# Nanobody variants against holo-[acyl-carrier-protein] synthase

Our target is holo-[acyl-carrier-protein] synthase from Bacillales.

Here is its sequence: MIVGIGIDLVEMQRIKEMIEKQPKFLDRILTENEMTVFHSLSKKRQVEFLAGRFAAKEACSKAFGTGIGKEISFQDIEILNDEKGKPILKVDFPYIAHISITHTEHYAAAQVVFEEIR

And here is the starting nanobody, numbered sequentially along the chain: QLQLVESGGGLVQPGGSLRLSCEASGFAVSENAMYWYRQAPGKQRELVAFITSRGLTRYADSVKGRFTISRDNAKNTVYLQMNSLRPEDTAIYYCVTRRFSDVEPYNYWGKGTPVTVSS

Predicted complex (target, then binder):
Amino acid sequence: MIVGIGIDLVEMQRIKEMIEKQPKFLDRILTENEMTVFHSLSKKRQVEFLAGRFAAKEACSKAFGTGIGKEISFQDIEILNDEKGKPILKVDFPYIAHISITHTEHYAAAQVVFEEIR
Amino acid sequence: QLQLVESGGGLVQPGGSLRLSCEASGFAVSENAMYWYRQAPGKQRELVAFITSRGLTRYADSVKGRFTISRDNAKNTVYLQMNSLRPEDTAIYYCVTRRFSDVEPYNYWGKGTPVTVSS
Repeated sequence: MIVGIGIDLVEMQRIKEMIEKQPKFLDRILTENEMTVFHSLSKKRQVEFLAGRFAAKEACSKAFGTGIGKEISFQDIEILNDEKGKPILKVDFPYIAHISITHTEHYAAAQVVFEEIR
Repeated sequence: QLQLVESGGGLVQPGGSLRLSCEASGFAVSENAMYWYRQAPGKQRELVAFITSRGLTRYADSVKGRFTISRDNAKNTVYLQMNSLRPEDTAIYYCVTRRFSDVEPYNYWGKGTPVTVSS
């Protein structure tokens, strides 16, 4: 049974500007493991990666029903790819998480669905 | 090496109280989410309450206002204080933590402690 769904859409240009002008933003959004991946990427792929992770973490918090804030922060959510490149969502909630992330030249989008563990 | 040991269950009259304990070994409760599930005879397991690693607590609607989850990090123990107990709270109560593998997360279950609410 599905217990929550969230979707988020973010402009790539805003992420690009944040990387250039607000380096503390990266520390707030990305976990240590995600930051390691981020720094291994080209500048173009860094924008795509951060935009995707930002959208995914916002979608996750919406699926839980709280949004990002006191109850859940960006640091409570970690998304790393498995060996096949599939994003795997790690969060403390007692649900099965399904996640998809995509982008265009101008936008990144993510969707998160939580199911009950049966 | 992981171990979850529940205790504190028993027989109690309606309106009474019980405090369940779950002592964890092999990991720190302060760094991991902890969950209480219950299973009544002939029914599916249901989530009762959980506490995240950051201390956020959530409750099933059926127990809100009556049950409180808490933890004592020094004792590496999670508690479920159950007040105003009802016959429908009769179940085996399980302490659970979530583990992660290379593929996907899974639940690690304790052995359970039975609770009976009856006259």

Every structure and effect I describe comes from a computer prediction of the interface, not from measurement.

## Round 1: Arg98Phe

The Arg98Phe variant's predicted binding falls far short of the starting design's. In the binder's CDR3, Arg98 hydrogen-bonds to the backbone of the target's Val91, Phe93 and Tyr95. With phenylalanine, no reliable bound arrangement emerges. Its ring cannot donate those bonds, which probably explains the loss. The starting design remains the current lead.

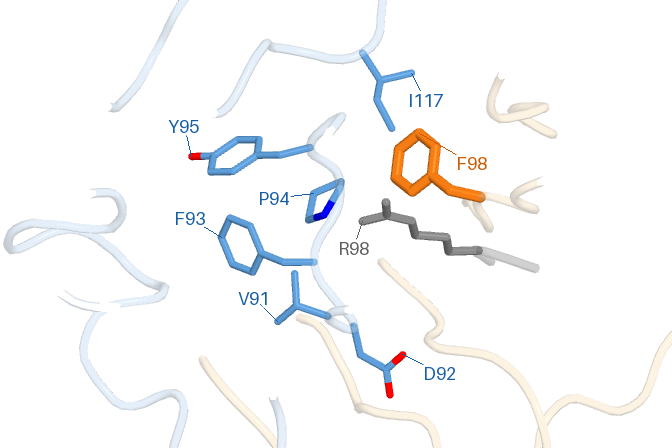
Arg98Phe, with the old side chain gray, the new one orange, and target residues including Val91, Phe93 and Tyr95 blue. Here and below, any dashes link polar atoms that lie close in one sampled model; only those that persist from model to model count as bonds in the text.

## Round 2: Arg54Leu

The predicted binding call for Arg54Leu is a large loss. Arg54, in the binder's CDR2, lies against the target's Asp76 and forms a salt bridge with it. Leucine offers that carboxylate neither charge nor hydrogen bonds, which may be why the nanobody can no longer be placed with confidence. We keep arginine.

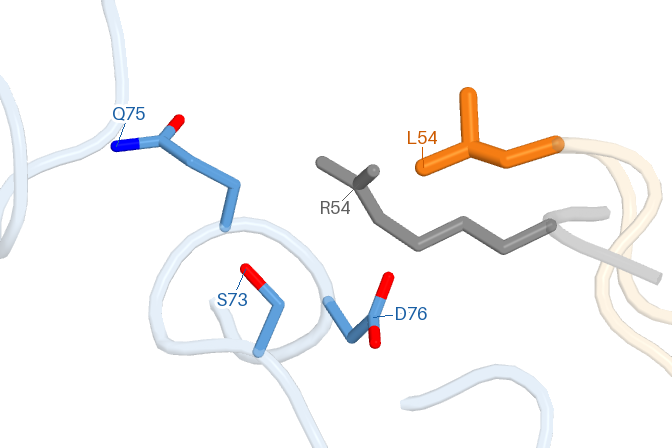
Arg54Leu beside the target's Ser73, Gln75 and Asp76.

## Round 3: Arg98Gln

If I had to sum up the prediction for Arg98Gln, I'd say much worse. How this variant would dock is uncertain. Glutamine can donate hydrogen bonds, but it is shorter than arginine and uncharged, so I infer that holding the target's backbone from Val91 to Tyr95 takes more than polarity. Arg98 stays.

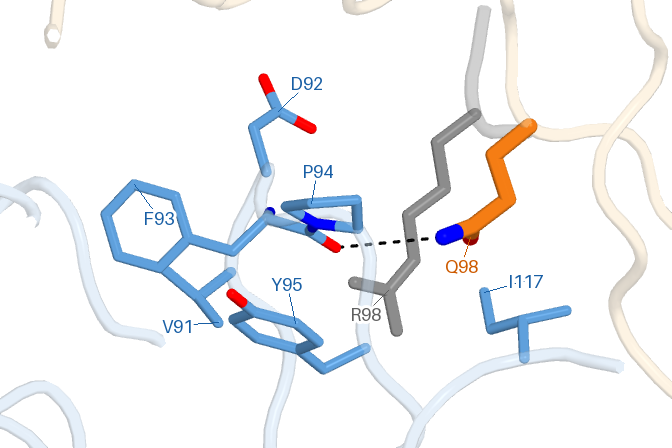
Arg98Gln with the target's Val91 through Tyr95 and Ile117.

## Round 4: Ala33Phe

The binder with Ala33Phe is predicted to underperform the current lead badly. Ala33, in CDR1, rests against the target's Asp92, whereas the variant finds no convincing fit. A ring is probably too much for a space that suits a methyl group, and we keep alanine.

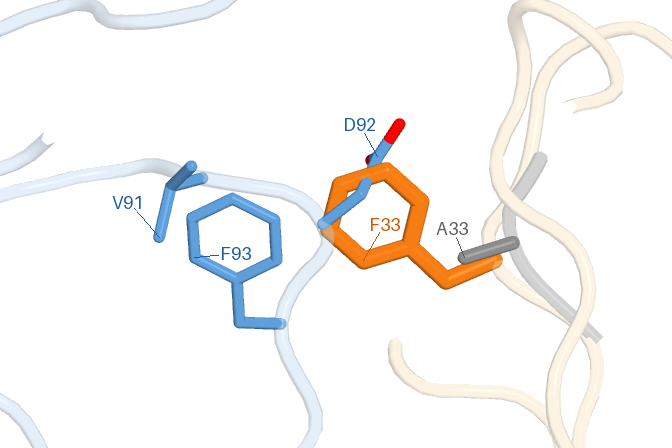
Ala33Phe laid onto the earlier design's pose, near the target's Val91, Asp92 and Phe93.

## Round 5: Leu56Asn

The Leu56Asn variant is expected to bind on par with the current lead. Leu56, in CDR2, touches the target's Phe64 and Glu71. Asparagine instead hydrogen-bonds to the target's Asp76, and the nanobody shifts position.

The binder's Leu47 and Phe50 now reach target Ile68, and its Arg58 bonds to the backbone of target Glu71. In exchange, its Phe50 leaves target Phe64, and its Arg54 loses both packing and salt bridge with Asp76. Gains and losses seem to cancel, and the swap is not carried forward.

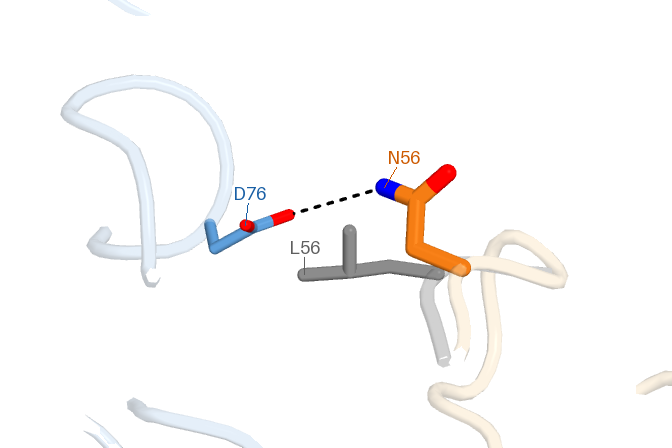
Leu56Asn and the target's Asp76, with the old binder laid onto the new pose.

## Round 6: Asp102Gly

The thing to know about Asp102Gly is that it strengthens the predicted interaction. Neither residue at this CDR3 position makes lasting contact with the target, but the neighbouring Val103 now settles against the target's Asp82. Glycine may let the loop bend closer, or removing a negative charge may ease the approach to an acidic residue. This variant becomes the current lead.

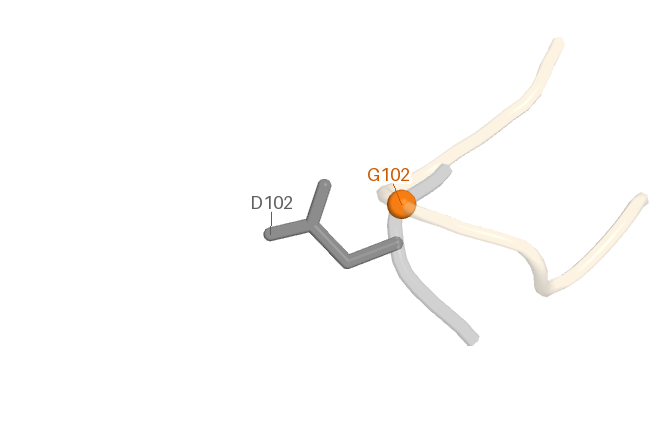
Asp102Gly, with the old binder laid onto the new pose and no target residue close enough to draw.

## Round 7: Phe100Glu

The Phe100Glu variant's modelled binding trails the current lead's. Phe100, in CDR3, lies against the target's Lys90. You might expect glutamate to pair with that lysine, yet it finds no steady partner. The binder's Leu56 also loses target Phe64, and its Val103 loses target Asp82.

New contacts from the binder's Tyr35, Arg58 and Arg98 do not make up for this. Lysine has a long hydrocarbon stem, and here it seems to favor a ring over an opposite charge. We drop the swap.

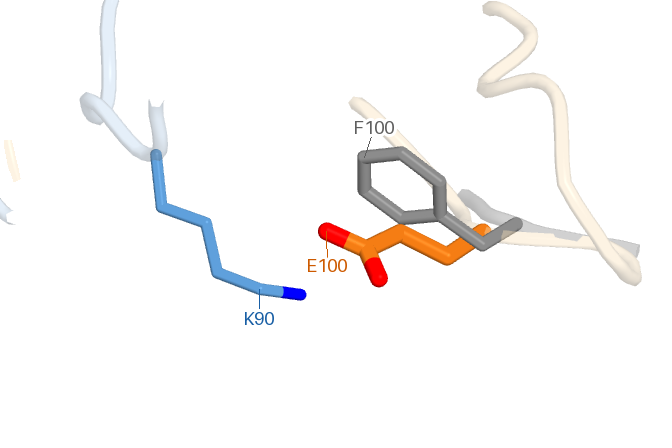
Phe100Glu and the target's Lys90, with the old binder laid onto the new pose.

## Round 8: Tyr35Arg

For Tyr35Arg, the computed binding call is a heavy loss. Tyr35, in the binder's CDR1, hydrogen-bonds to the backbone of the target's Asp92 and leans on its Pro94. Arginine leaves us without a trustworthy complex to inspect. Aromatic rings pair well with proline, and a flexible, charged chain is probably a poor substitute. Tyrosine stays.

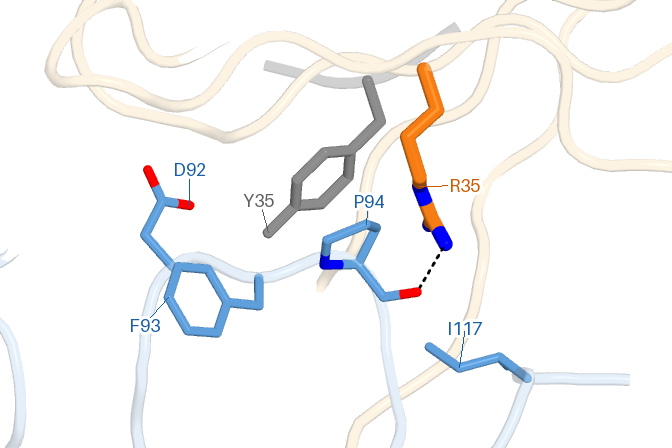
Tyr35Arg near the target's Asp92, Phe93, Pro94 and Ile117.

## Round 9: Phe100Trp

Summing up the prediction for Phe100Trp, I'd say far better. Tryptophan lies against the target's Lys90, just as phenylalanine does, so the contacts alone don't explain so large a gain. The broader ring may cover more of the lysine's stem, which would also fit glutamate's poorer showing. This is now the current lead, carrying both Gly102 and Trp100.

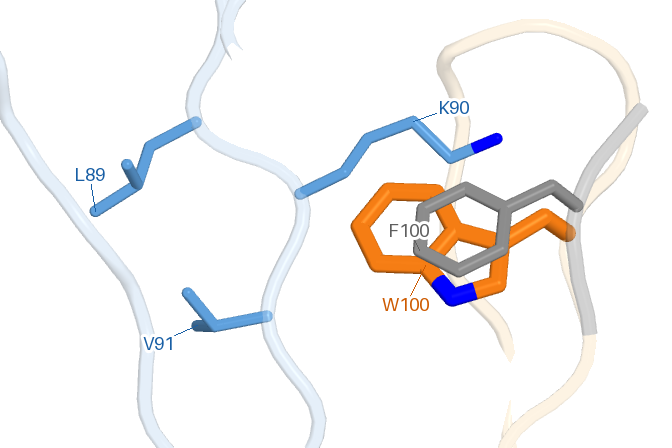
Phe100Trp beside the target's Leu89, Lys90 and Val91.

## Round 10: Ser53Tyr

The binder with Ser53Tyr underperforms the current lead in the prediction. Ser53, in CDR2, hydrogen-bonds to the target's Asp92 through both backbone and side chain. Tyrosine gives that up to touch and hydrogen-bond with the target's Asp76, and the salt bridge from binder Arg58 to target Glu71 disappears. Serine's small size probably lets it fit closely against Asp92, and we keep it.

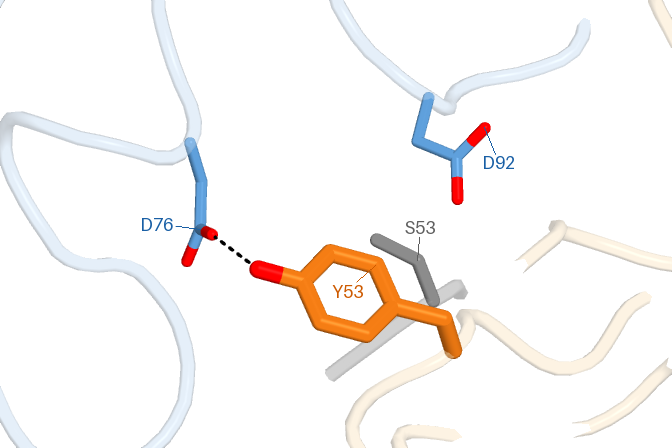
Ser53Tyr with the target's Asp76 and Asp92.

## Round 11: Tyr35Leu

We can expect weaker binding from Tyr35Leu than from the current lead. Leucine still touches the target's Pro94 but cannot hydrogen-bond to the backbone of its Asp92. The binder's Ala33 gains a backbone bond to that aspartate, while its Thr52 loses contact with it. Hydrophobic packing apparently does only part of tyrosine's job, and the swap is set aside.

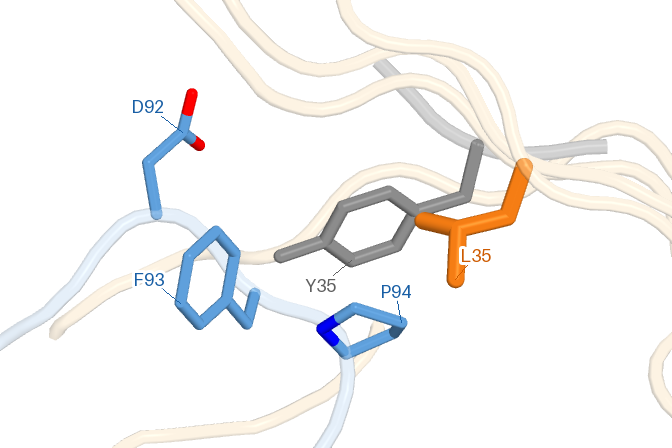
Tyr35Leu beside the target's Asp92, Phe93 and Pro94.

## Round 12: Tyr106Glu

What you should know about Tyr106Glu is that it strengthens the modelled interaction. Neither side chain at this CDR3 position holds on to the target. Elsewhere in the loop, though, Gly102 gains a backbone hydrogen bond to the target's Lys90, and Val103 reaches the target's Leu80. The effect looks indirect, perhaps a change in how the loop sits. Glu106 joins the current lead.

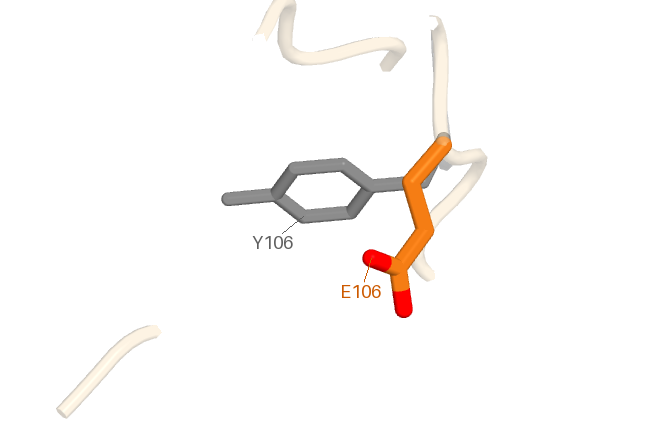
Tyr106Glu, with no target residue near enough to be shown.

## Round 13: Tyr35Lys

The Tyr35Lys variant's predicted binding falls far below the current lead's. Lysine still touches the target's Pro94, but the bond to the backbone of target Asp92 goes, and binder Phe50 loses target Phe93. Leucine gives up the same bond at less cost, while arginine also fares very poorly, so I suspect an extra penalty for burying positive charge here. We keep tyrosine.

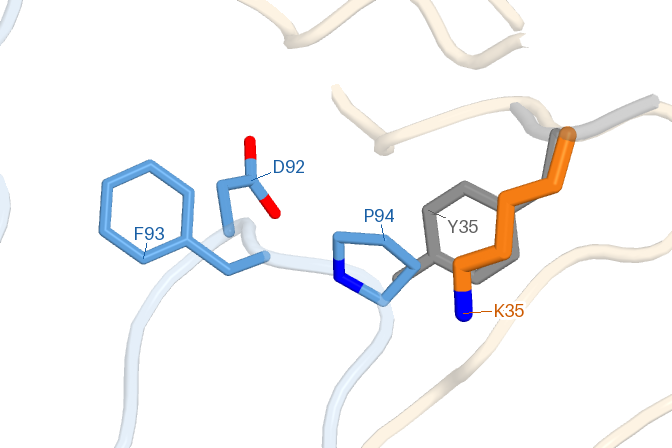
Tyr35Lys with the target's Asp92, Phe93 and Pro94.

## Round 14: Arg98Gln

The predicted call for Arg98Gln, now made on the current lead, is again a large loss. Here the binder's Arg98 hydrogen-bonds to the backbone of the target's Phe93 and Tyr95, whereas glutamine only grazes target Val91 and Phe93. The gains elsewhere in CDR3 apparently cannot replace arginine's reach and charge, and it stays.

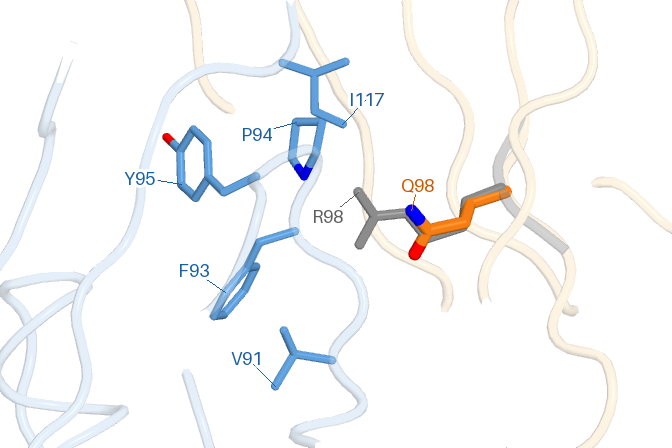
Arg98Gln near the target's Val91, Phe93, Pro94 and Tyr95.

## Round 15: Val103Ile

In a word, the prediction for Val103Ile is neutral. Both side chains at this CDR3 position nestle against the target's Leu80, Asp82 and Ile88. The binder's framework Gln44 picks up packing with target Arg118, to no clear benefit. These target strands seem to accept either branched hydrophobic residue, and the current lead keeps valine.

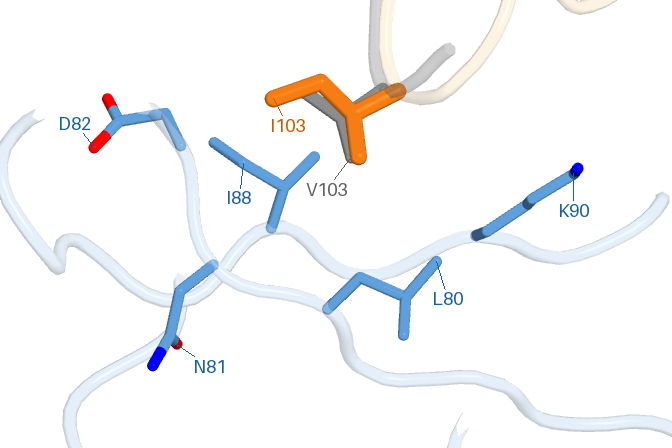
Val103Ile among target residues including Leu80, Asp82 and Ile88.

## Round 16: Phe50Ala

The binder with Phe50Ala is computed to lag far behind the current lead. Phe50, in CDR2, sits on a hydrophobic patch formed by the target's Phe64, Phe93 and Pro94. Alanine merely brushes the last two. Binder Leu56 also loses target Phe64, and binder Arg58 loses its salt bridge to target Glu71.

The binder's Tyr35 and Tyr37 add some packing along the target's Asp92 to Pro94, but apparently cannot stand in for the missing ring. Phenylalanine stays.

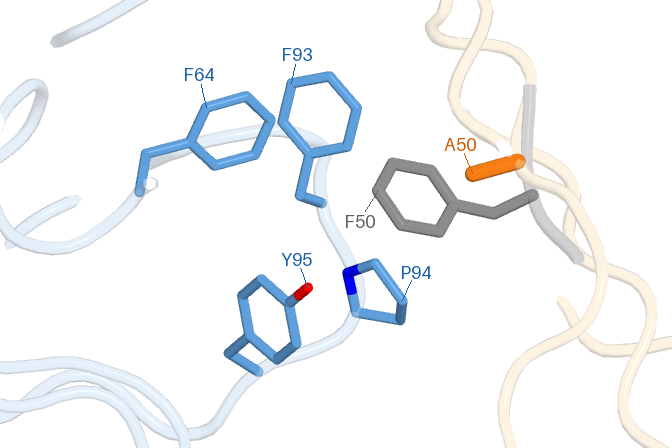
Phe50Ala with the target's Phe64, Phe93, Pro94 and Tyr95.

## Round 17: Glu104Thr

The Glu104Thr variant is expected to bind about as well as the current lead. Neither residue at this CDR3 position engages the target consistently, which may be why losing the charge matters little. The swap is not kept.

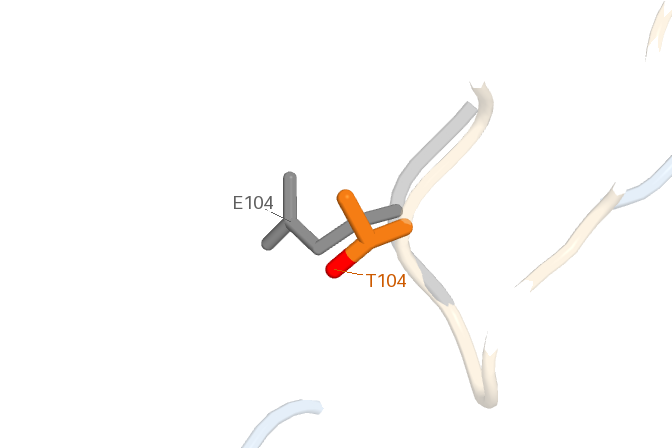
Glu104Thr, with no target residue close enough to appear.

## The final design: Phe100Trp, Asp102Gly and Tyr106Glu

The best design in the series is the one from round 12. With these three CDR3 swaps, it has a confidently modelled interface and is predicted to bind far better than the starting nanobody.

Here is its sequence: QLQLVESGGGLVQPGGSLRLSCEASGFAVSENAMYWYRQAPGKQRELVAFITSRGLTRYADSVKGRFTISRDNAKNTVYLQMNSLRPEDTAIYYCVTRRWSGVEPENYWGKGTPVTVSS

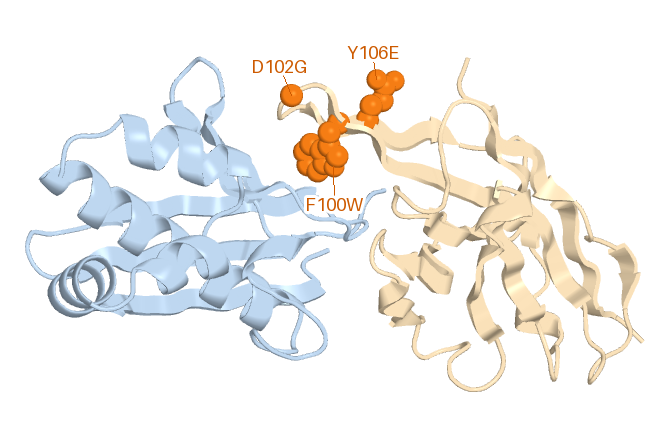
The whole final complex, with the target pale blue, the binder pale orange, and the side chains changed by Phe100Trp, Asp102Gly and Tyr106Glu as orange spheres.

## What this target wants from a binder

The predictions favor a close hold on the target's loop from Val91 to Tyr95. On the binder, that means arginine at 98 to bond with the loop's backbone, tyrosine at 35 to combine a hydrogen bond with proline packing, and phenylalanine at 50 to cover the hydrophobic patch. Around the target's Asp92, they favor the binder's small Ala33 and Ser53. Opposite the target's Asp76 and Glu71, the best design keeps Arg54 and Arg58, although Arg58 is never swapped.

In CDR3, the predictions favor a broad aromatic ring at 100 against the target's Lys90, glycine at 102, and valine or isoleucine at 103. They also prefer glutamate to tyrosine at 106, so a residue can matter without steadily touching the target.

As for what to avoid in the binder, the predictions argue against bulky rings at 33 or 53, positive charge or a lost hydrogen bond at 35, a tiny side chain at 50, leucine at 54, an uncharged replacement at 98, and an acid at 100.